The starting design is a 121-residue nanobody against bacterial dihydroanticapsin 7-dehydrogenase.

Target sequence: MNSELEGRIAIVTGSGGGIGFGIAERLGRAGAKVVVAEINLTTGKKAVQKLNGAGLKASLVETDVCSPESVNSLVDNVMADYGRIDILINNAGVAKMGPTETFPLDDWYTQSDIMYNGAFLCIRAIGQVMLEQRKGVILNVCSIGGMGAWPLRASYNSTKAAVISLTENIGAEWARRGVRVVGVAPGVTWTAMLKNAVDQGFASLEEYNRRTPMGRVGEVDEIASVVQFLVSDRASYITATVVTVDGGWVAWGNLPF

Starting nanobody: QVQLVESGGGLVQAGGSLRLSCTASGYTFSFDAMAWYRQAPGKERELVAAIASDGITNYADSVKGRFTISRDNTKNTVSLQMDSLKPEDTAVYYCNAVIPGRYSGEVFEFWGQGTQVTVSS

Here is the predicted structure of the unmutated complex.
């Protein structure tokens, strides 16, 4: 719909659905060429078909963010096709909850590998390209879970807190070299995951609405809109920081009224 | 790849009991939730009972107190004990299992073929 990101090459990890797909769609509508970096080829092909069917420019690269070789192949493919990388969105992730003392170790290692190690590997490989260009933006999809305590979410929340720290450190480190590193911390967002939990009775939309100062959960596009701004030149003085997009959730530390 | 196999359906008199079982195969990661749905002729599919990986359960109001859902995570099996059955419980019962999508925040749902439960008056 606009040209704010015209000609920009954007890689979005985990963009087969949810917030990642919403980001991919929003960046594409702003004129970017979007690379869907997805491990599930069925999900990735469907996402690319939807984007291309809407008249947007998208392609798929099979990517395992936990594999340095796969991440290097992603870079090689994008550089062969486009010769530059302007935007990296680290969104790949998975969420599991449970009591800490019985939390399955494979779930623990998988979450940290995908969200923390995977973000690092993508930043390391793609950051080399951006630093040589002396231009680029990396955005990490964090979570308000990384900013406070949520019982039963120690694995996910501690991993997202690590990503917040990664954002701040690398953002400060690369600031003089033309590369911005920013984050977004979504609050409770109406995704397929939340819808399923509500439909099966494991979550109460009414309770989330009452707890949220704005009185409602967020929409995927409300997160994606902020991402578009943060990766655009309109955000040129924003780096090494994480923006909460949570309807006021984190700021409210008392009982709902 | 993921397959859900139901068993235990059949014909029963009102007031009787049945136990449905569903075993999942072809999956090496834990399921987030397992559930039973039902669909009577001419009606929409409705949730009967769901159980999360941590054992938290939810029941439709129409079956609360009569049906009990349980799961065995080591066998990837979910069961539905149906007591005090009524003719209104007549339906095809479907097993459902849910996993998170890796990397994208999607959910993937898997469904069994269904098993007929008929409660005669």
């Amino acid at each position: 719909m606009n040209s704010e990101l015209e000609g920009r090459i954007a890689i979005v990890t985990g963009s087969g659905g949810g917030i990642g797909f919403g980001i991919a769609e929003r960046l594409g509508r702003a004129g970017a060429k979007v690379v869907v970096a997805e491990i599930n080829l069925t999900t990735g092909k469907k996402a690319v078909q939807k984007l291309n069917g809407a008249g947007l420019k998208a392609s798929l690269v099979e990517t395992d963010v936990c594999s340095p070789e796969s991440v290097n192949s992603l870079v090689d493919n994008v550089m062969a096709d486009y010769g530059r990388i302007d935007i990296l969105i680290n969104n790949a992730g998975v969420a599991k909850m449970g009591p800490t003392e019985t939390f399955p170790l494979d779930d623990w290692y998988t979450q940290s590998d995908i969200m923390y190690n995977g973000a690092f590997l993508c930043i390391r490989a793609i950051g080399q390209v951006m630093l040589e260009q002396r231009k680029g933006v990396i955005l990490n999809v964090c979570s308000i879970g990384g900013m406070g305590a949520w019982p039963l979410r120690a694995s996910y929340n501690s991993t997202k807190a690590a990503v917040i720290s990664l954002t701040e450190n690398i953002g400060a480190e690369w600031a003089r070299r033309g590369v911005r590193v920013v984050g977004v911390a979504p609050g409770v967002t109406w995704t397929a995951m939340l819808k399923n939990a509500v439909d099966q009775g494991f979550a109460s939309l009414e309770e989330y609405n009452r707890r949220t100062p704005m009185g409602r959960v967020g929409e995927v596009d409300e997160i994606a809109s902020v991402v578009q701004f943060l990766v655009s030149d309109r955000a040129s003085y924003i780096t090494a920081t994480v923006v909460t997009v949570d309807g006021g959730w984190v700021a409210w530390g008392n009982l709902p009224f | 790849q993921v397959q859900l196999v139901e068993s235990g359906g059949g014909l029963v008199q009102a007031g009787g009991s049945l136990r449905l079982s569903c075993t999942a195969s072809g999956y090496t990661f834990s399921f987030d939730a397992m559930a039973w749905y039902r669909q009577a002729p001419g009606k929409e599919r409705e949730l009967v009972a769901a159980i999360a990986s941590d054992g938290i359960t939810n029941y439709a109001d129409s079956v609360k107190g009569r049906f009990t859902i349980s799961r065995d995570n080591t066998k990837n099996t979910v069961s539905l004990q149906m007591d005090s059955l009524k003719p209104e419980d007549t339906a095809v019962y479907y097993c459902n299992a849910v996993i998170p999508g890796r990397y994208s925040g999607e959910v993937f749902e898997f469904w069994g073929q269904g098993t007929q439960v008929t409660v005669s008056s």

All structures and changes in binding described here are computed, not measured. Numbering runs sequentially along each chain and follows no antibody scheme.

The nanobody's CDR3 sets Y103 against target G14 and E38, while V98 and V107 rest on the target helix carrying A192, M193 and N196. In CDR2, A50 and A52 meet target F202. Framework Y37 hydrogen-bonds to target Q200, and D32 in CDR1 forms a salt bridge with target K96.

## S53G and P100F

Binder S53, in CDR2, has no stable contact, while P100, in CDR3, lies against target V94 and K96. Once S53G and P100F are in the sequence, predicted affinity is much higher.

G53 remains unengaged, but F100 reaches target M193 and N196. Binder R102 gains a backbone hydrogen bond with target V94, and S104 bonds to the backbone of target G14 and G16, although binder S30, V107 and E109 lose contacts. The ring plausibly seats CDR3 better, but neither change is tested alone. Both enter the working design.

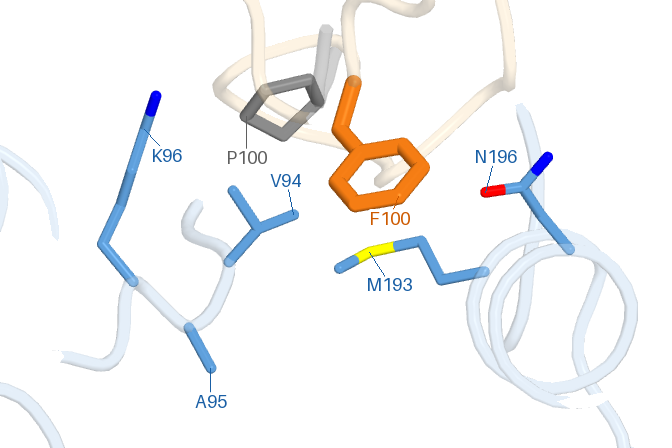
P100F near target V94, K96, M193 and N196, with the old side chain gray, the new one orange and target residues blue. Dashes in these pictures mark polar contacts in a single prediction; only those that persist from model to model count as bonds in the text.

## F100L and R102I

Binder F100 rests on target M193 and N196; R102 touches target I114 and pairs its backbone with target G93 and V94. Incorporating F100L and R102I is predicted to reduce affinity sharply.

No reliable pose emerges. Losing the ring or crowding the backbone with branched isoleucine could be responsible.

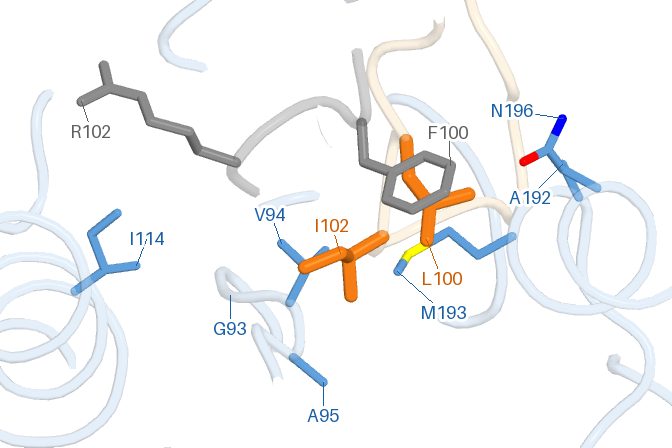
F100L and R102I, laid onto the earlier pose, near target V94, I114 and M193.

## G105I

In CDR3, G105 only grazes target V94, A192 and M193. Judged against the working design, G105I confers diminished binding in the model.

The isoleucine contacts target G93, V94 and M193. However, binder Y103 trades target G14 and E38 for D64, and R102 loses its backbone bond to target V94. The added bulk seems to displace its neighbours.

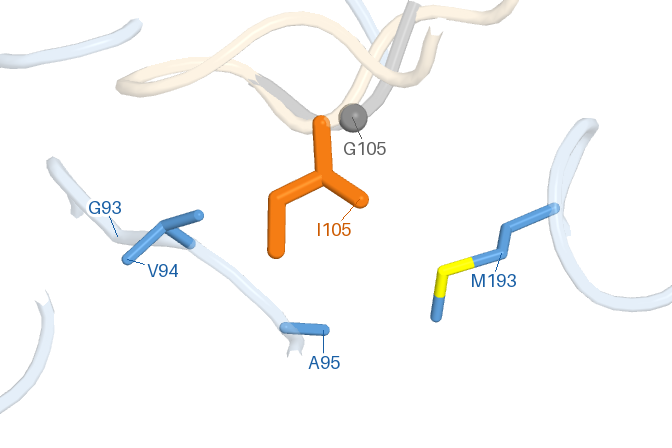
G105I beside target G93, V94 and M193.

## F100W and S104T

Binder F100 contacts target M193 and N196, while S104 hydrogen-bonds to target E38 and the backbone of G14 and G16. Next to the working design, the candidate with F100W and S104T is predicted to bind far worse.

W100 touches target M193 and F202 and bonds to N196. T104 exchanges the serine's contacts for a backbone bond with target G93, and binder Y103 leaves target V65. Either larger side chain may be forcing CDR3 to shift.

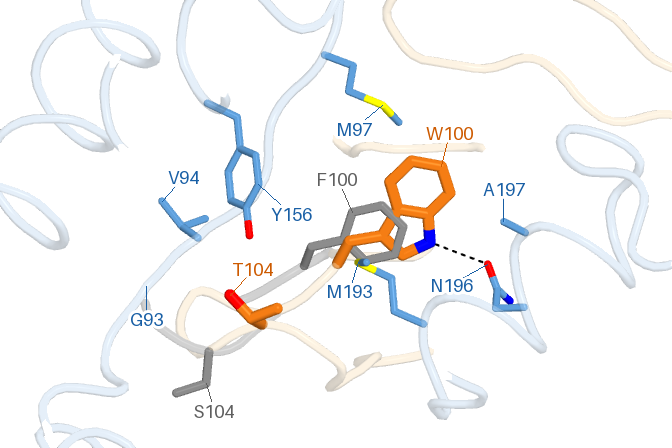
F100W and S104T near target G93, M193 and N196, with the old binder laid onto the new pose.

## A50V

In CDR2, A50 sits against target F202. With A50V in the sequence, computed affinity is far lower.

The nanobody can no longer be placed with confidence. Since valine is also hydrophobic, the likely problem is too little room beside the target's ring.

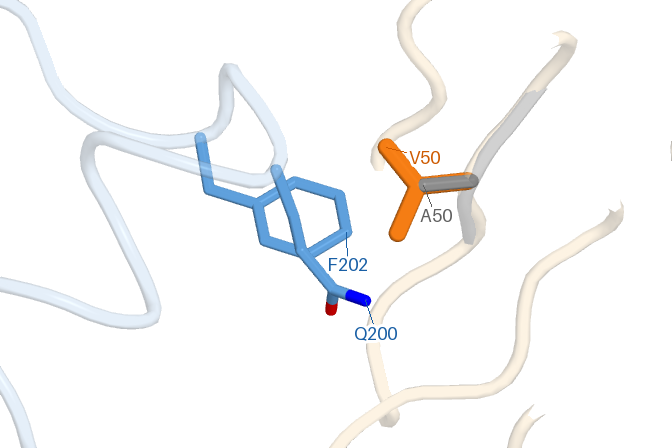
A50V, laid onto the earlier pose, beside target Q200 and F202.

## S30A and A50Y

Binder S30, in CDR1, has no lasting contact in the working design, and A50 meets target F202. Incorporating S30A and A50Y greatly reduces expected affinity.

The pose is uncertain. Crowding by tyrosine would agree with the valine result, though S30A may contribute.

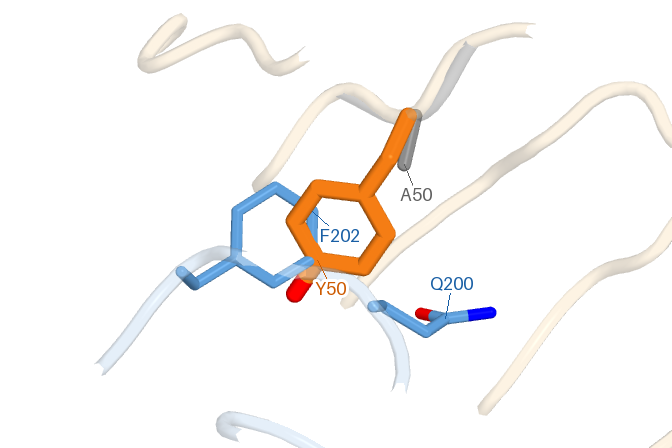
A50Y, laid onto the earlier pose, with target Q200 and F202.

## A33M and A35Q

In CDR1, A33 lies against target F202 and A35 brushes target Q200. Compared with the working design, A33M and A35Q confer much weaker predicted binding.

There is no dependable pose to inspect. One or both longer side chains probably overfill a close-fitting surface.

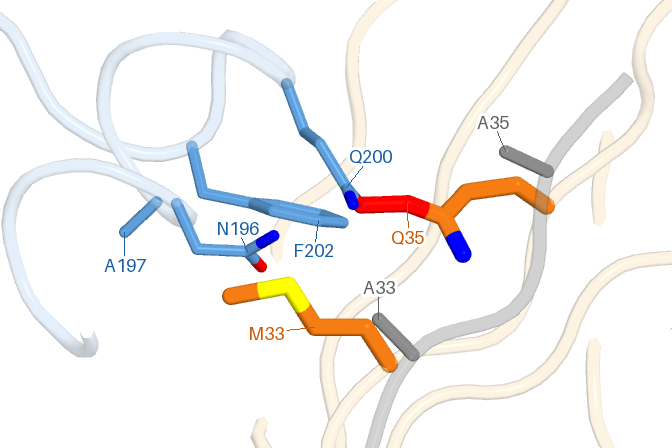
A33M and A35Q near target N196, Q200 and F202.

## F100Y and R102W

Binder F100 leans on target M193 and N196, and the R102 side chain on target I114. Next to the working design, the candidate with F100Y and R102W is modelled to bind about equally well.

Y100 keeps the ring's contacts and adds hydrogen bonds to target K96 and N196. W102 retains the backbone pairing and spreads over target K96, D107, T110, Q111 and I114. The extra contacts bring no clear benefit, perhaps because the changes offset each other. Neither is kept.

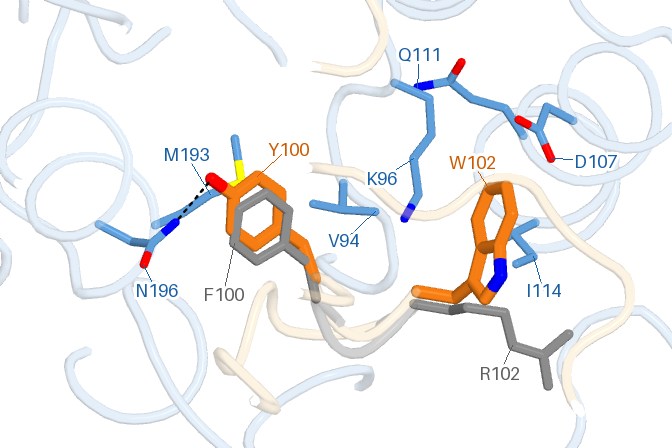
F100Y and R102W among target K96, D107, I114, M193 and N196.

## F108A

In CDR3, F108 makes only glancing contact with target N40 and T43. Once F108A is in place, predicted affinity is lower.

The alanine has no steady partner. Binder S104 loses its bonds to target G14 and G16, and E106 its bond to target T43, suggesting that the phenylalanine supports the loop's shape.

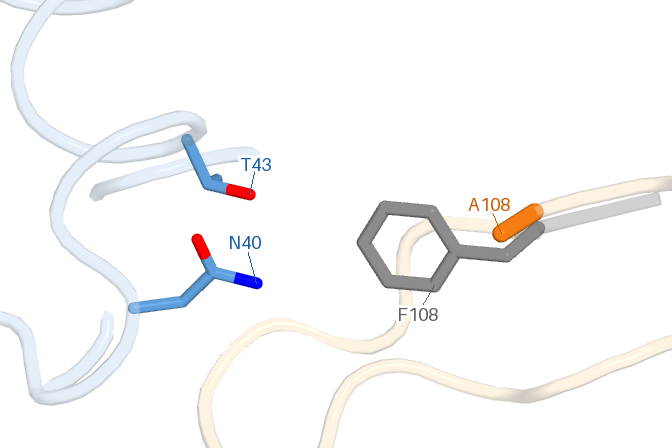
F108A beside target N40 and T43.

## R102F

Binder R102 touches target I114 and pairs with the backbone of target G93 and V94. Incorporating R102F reduces computed affinity.

F102 lies against target V94 and I114 and keeps the backbone bond to V94, but not G93. Binder S30 and D54 gain contacts elsewhere, so the contacts do not clearly explain the decline.

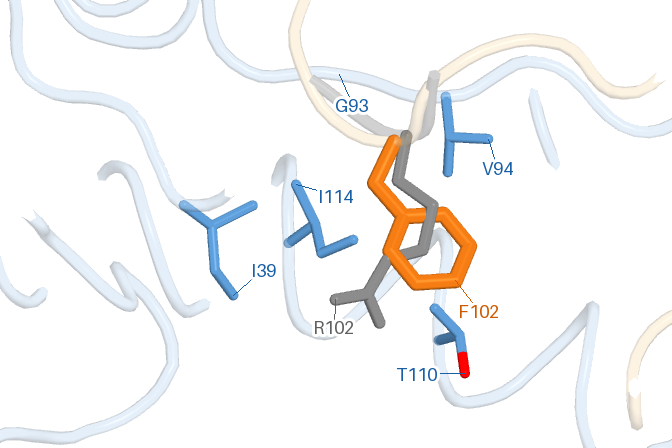
R102F near target G93, V94 and I114.

## F100V and S104K

Binder F100 covers target M193 and N196, and S104 nestles against target G16 and G17. Judged against the working design, F100V and S104K confer greatly diminished predicted binding.

No trustworthy placement is found. Lysine may be too long for the serine's site, and valine may fall short of the helix, but their effects cannot be separated.

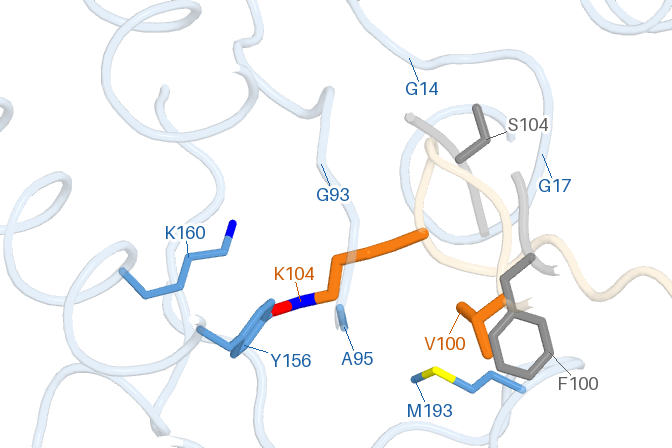
F100V and S104K near target G14, G17, K160 and M193.

## G101Y and R102F

Binder G101 skims target V94, while R102 engages target G93, V94 and I114. Next to the working design, the candidate with G101Y and R102F is expected to bind far worse.

Y101 hydrogen-bonds to target E38 and the backbone of N40. F102 keeps only the backbone bond to target V94, and binder S104 loses its bonds to target G14 and G16. Since R102F alone costs less, the tyrosine probably adds harm by rearranging the loop.

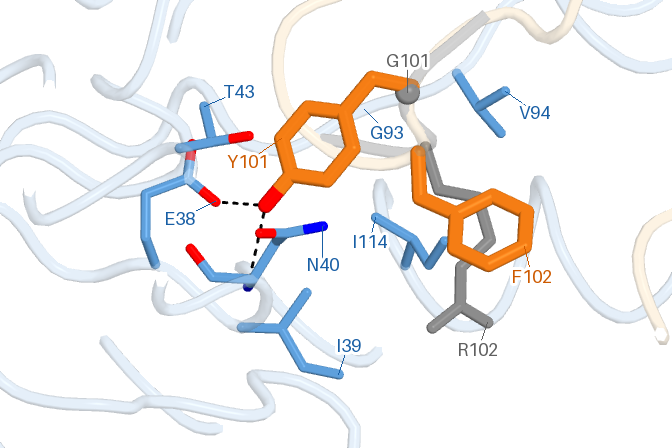
G101Y and R102F near target E38, N40, V94 and I114.

## F108L

Binder F108 sits at the fringe of target N40 and T43. With F108L in the sequence, modelled affinity is lower.

Leucine makes no stable contact, and binder S104 loses its bonds to target G14 and G16, as with alanine. Supporting CDR3 apparently takes more than a hydrophobic side chain here.

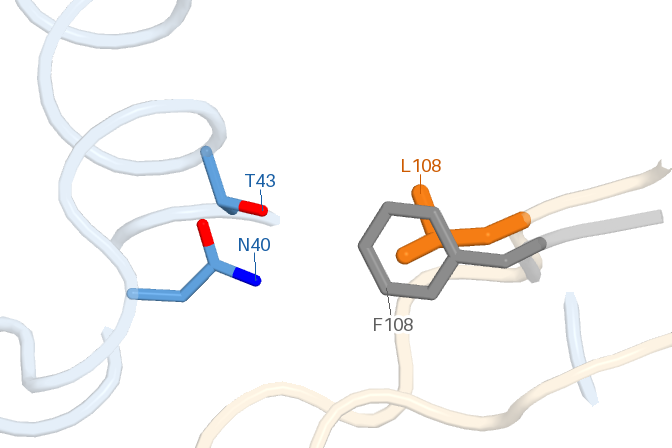
F108L beside target N40 and T43.

## D54G

In CDR2, D54 lightly touches target M97 and G98. Incorporating D54G is predicted to boost affinity.

Glycine brushes the same residues and target P99, which explains little. Removing a charge beside a largely nonpolar patch, or freeing the CDR2 backbone, may help. D54G joins the working design.

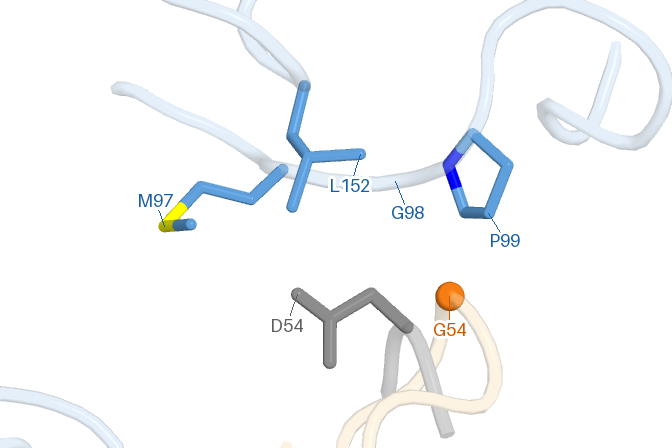
D54G near target M97, G98, P99 and L152.

## E106I

In CDR3, E106 touches and hydrogen-bonds to target T43, close to the like charge of target E38. Judged against the updated working design, E106I confers weaker predicted binding.

Isoleucine contacts target G16, G17 and T43, but the T43 hydrogen bond is gone, as are those from binder S104 to target G14, G16 and G17. These losses seem to outweigh any relief from repulsion.

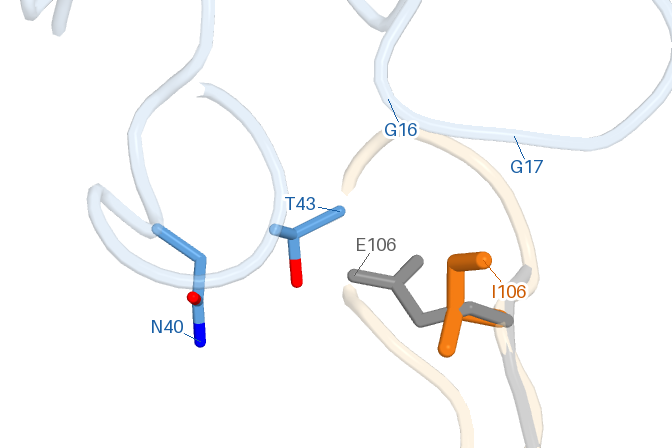
E106I near target G16, G17, N40 and T43.

## The resulting design

The best design overall carries S53G, D54G and P100F. It has a confidently modelled interface and is predicted to bind far better than the start.

Final nanobody: QVQLVESGGGLVQAGGSLRLSCTASGYTFSFDAMAWYRQAPGKERELVAAIAGGGITNYADSVKGRFTISRDNTKNTVSLQMDSLKPEDTAVYYCNAVIFGRYSGEVFEFWGQGTQVTVSS

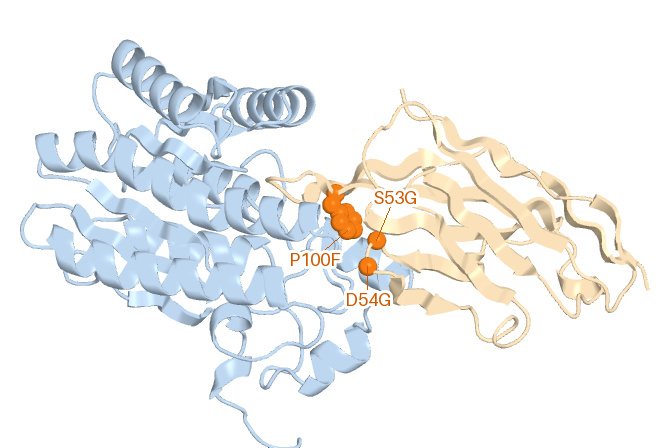
The final complex, with the target pale blue, the binder pale orange and side chains that differ from the start as orange spheres.

## What the target wants

The predictions favor a CDR3 that keeps Y103 against target G14, E38 and V65, and a small, polar S104 bonded to the target's glycine-rich loop. Several weaker candidates lose those serine bonds through changes elsewhere, which argues for retaining binder G101, E106 and F108. Binder G105 is also best left small.

At binder position 100, phenylalanine or perhaps tyrosine suits target M193 and N196, although every change there comes paired with another. No tested replacement improves on binder R102. The salt bridge from binder D32 to target K96 and the hydrogen bonds from binder Y37, N58 and N96 to target Q200 persist, but their contribution is untested.

Near target F202 and Q200, the predictions favor alanine at binder position 50 and probably 33 and 35; beside target M97, they favor glycine over aspartate at binder position 54. They disfavor extra bulk against target F202, and new contacts that cost CDR3 its existing hydrogen bonds.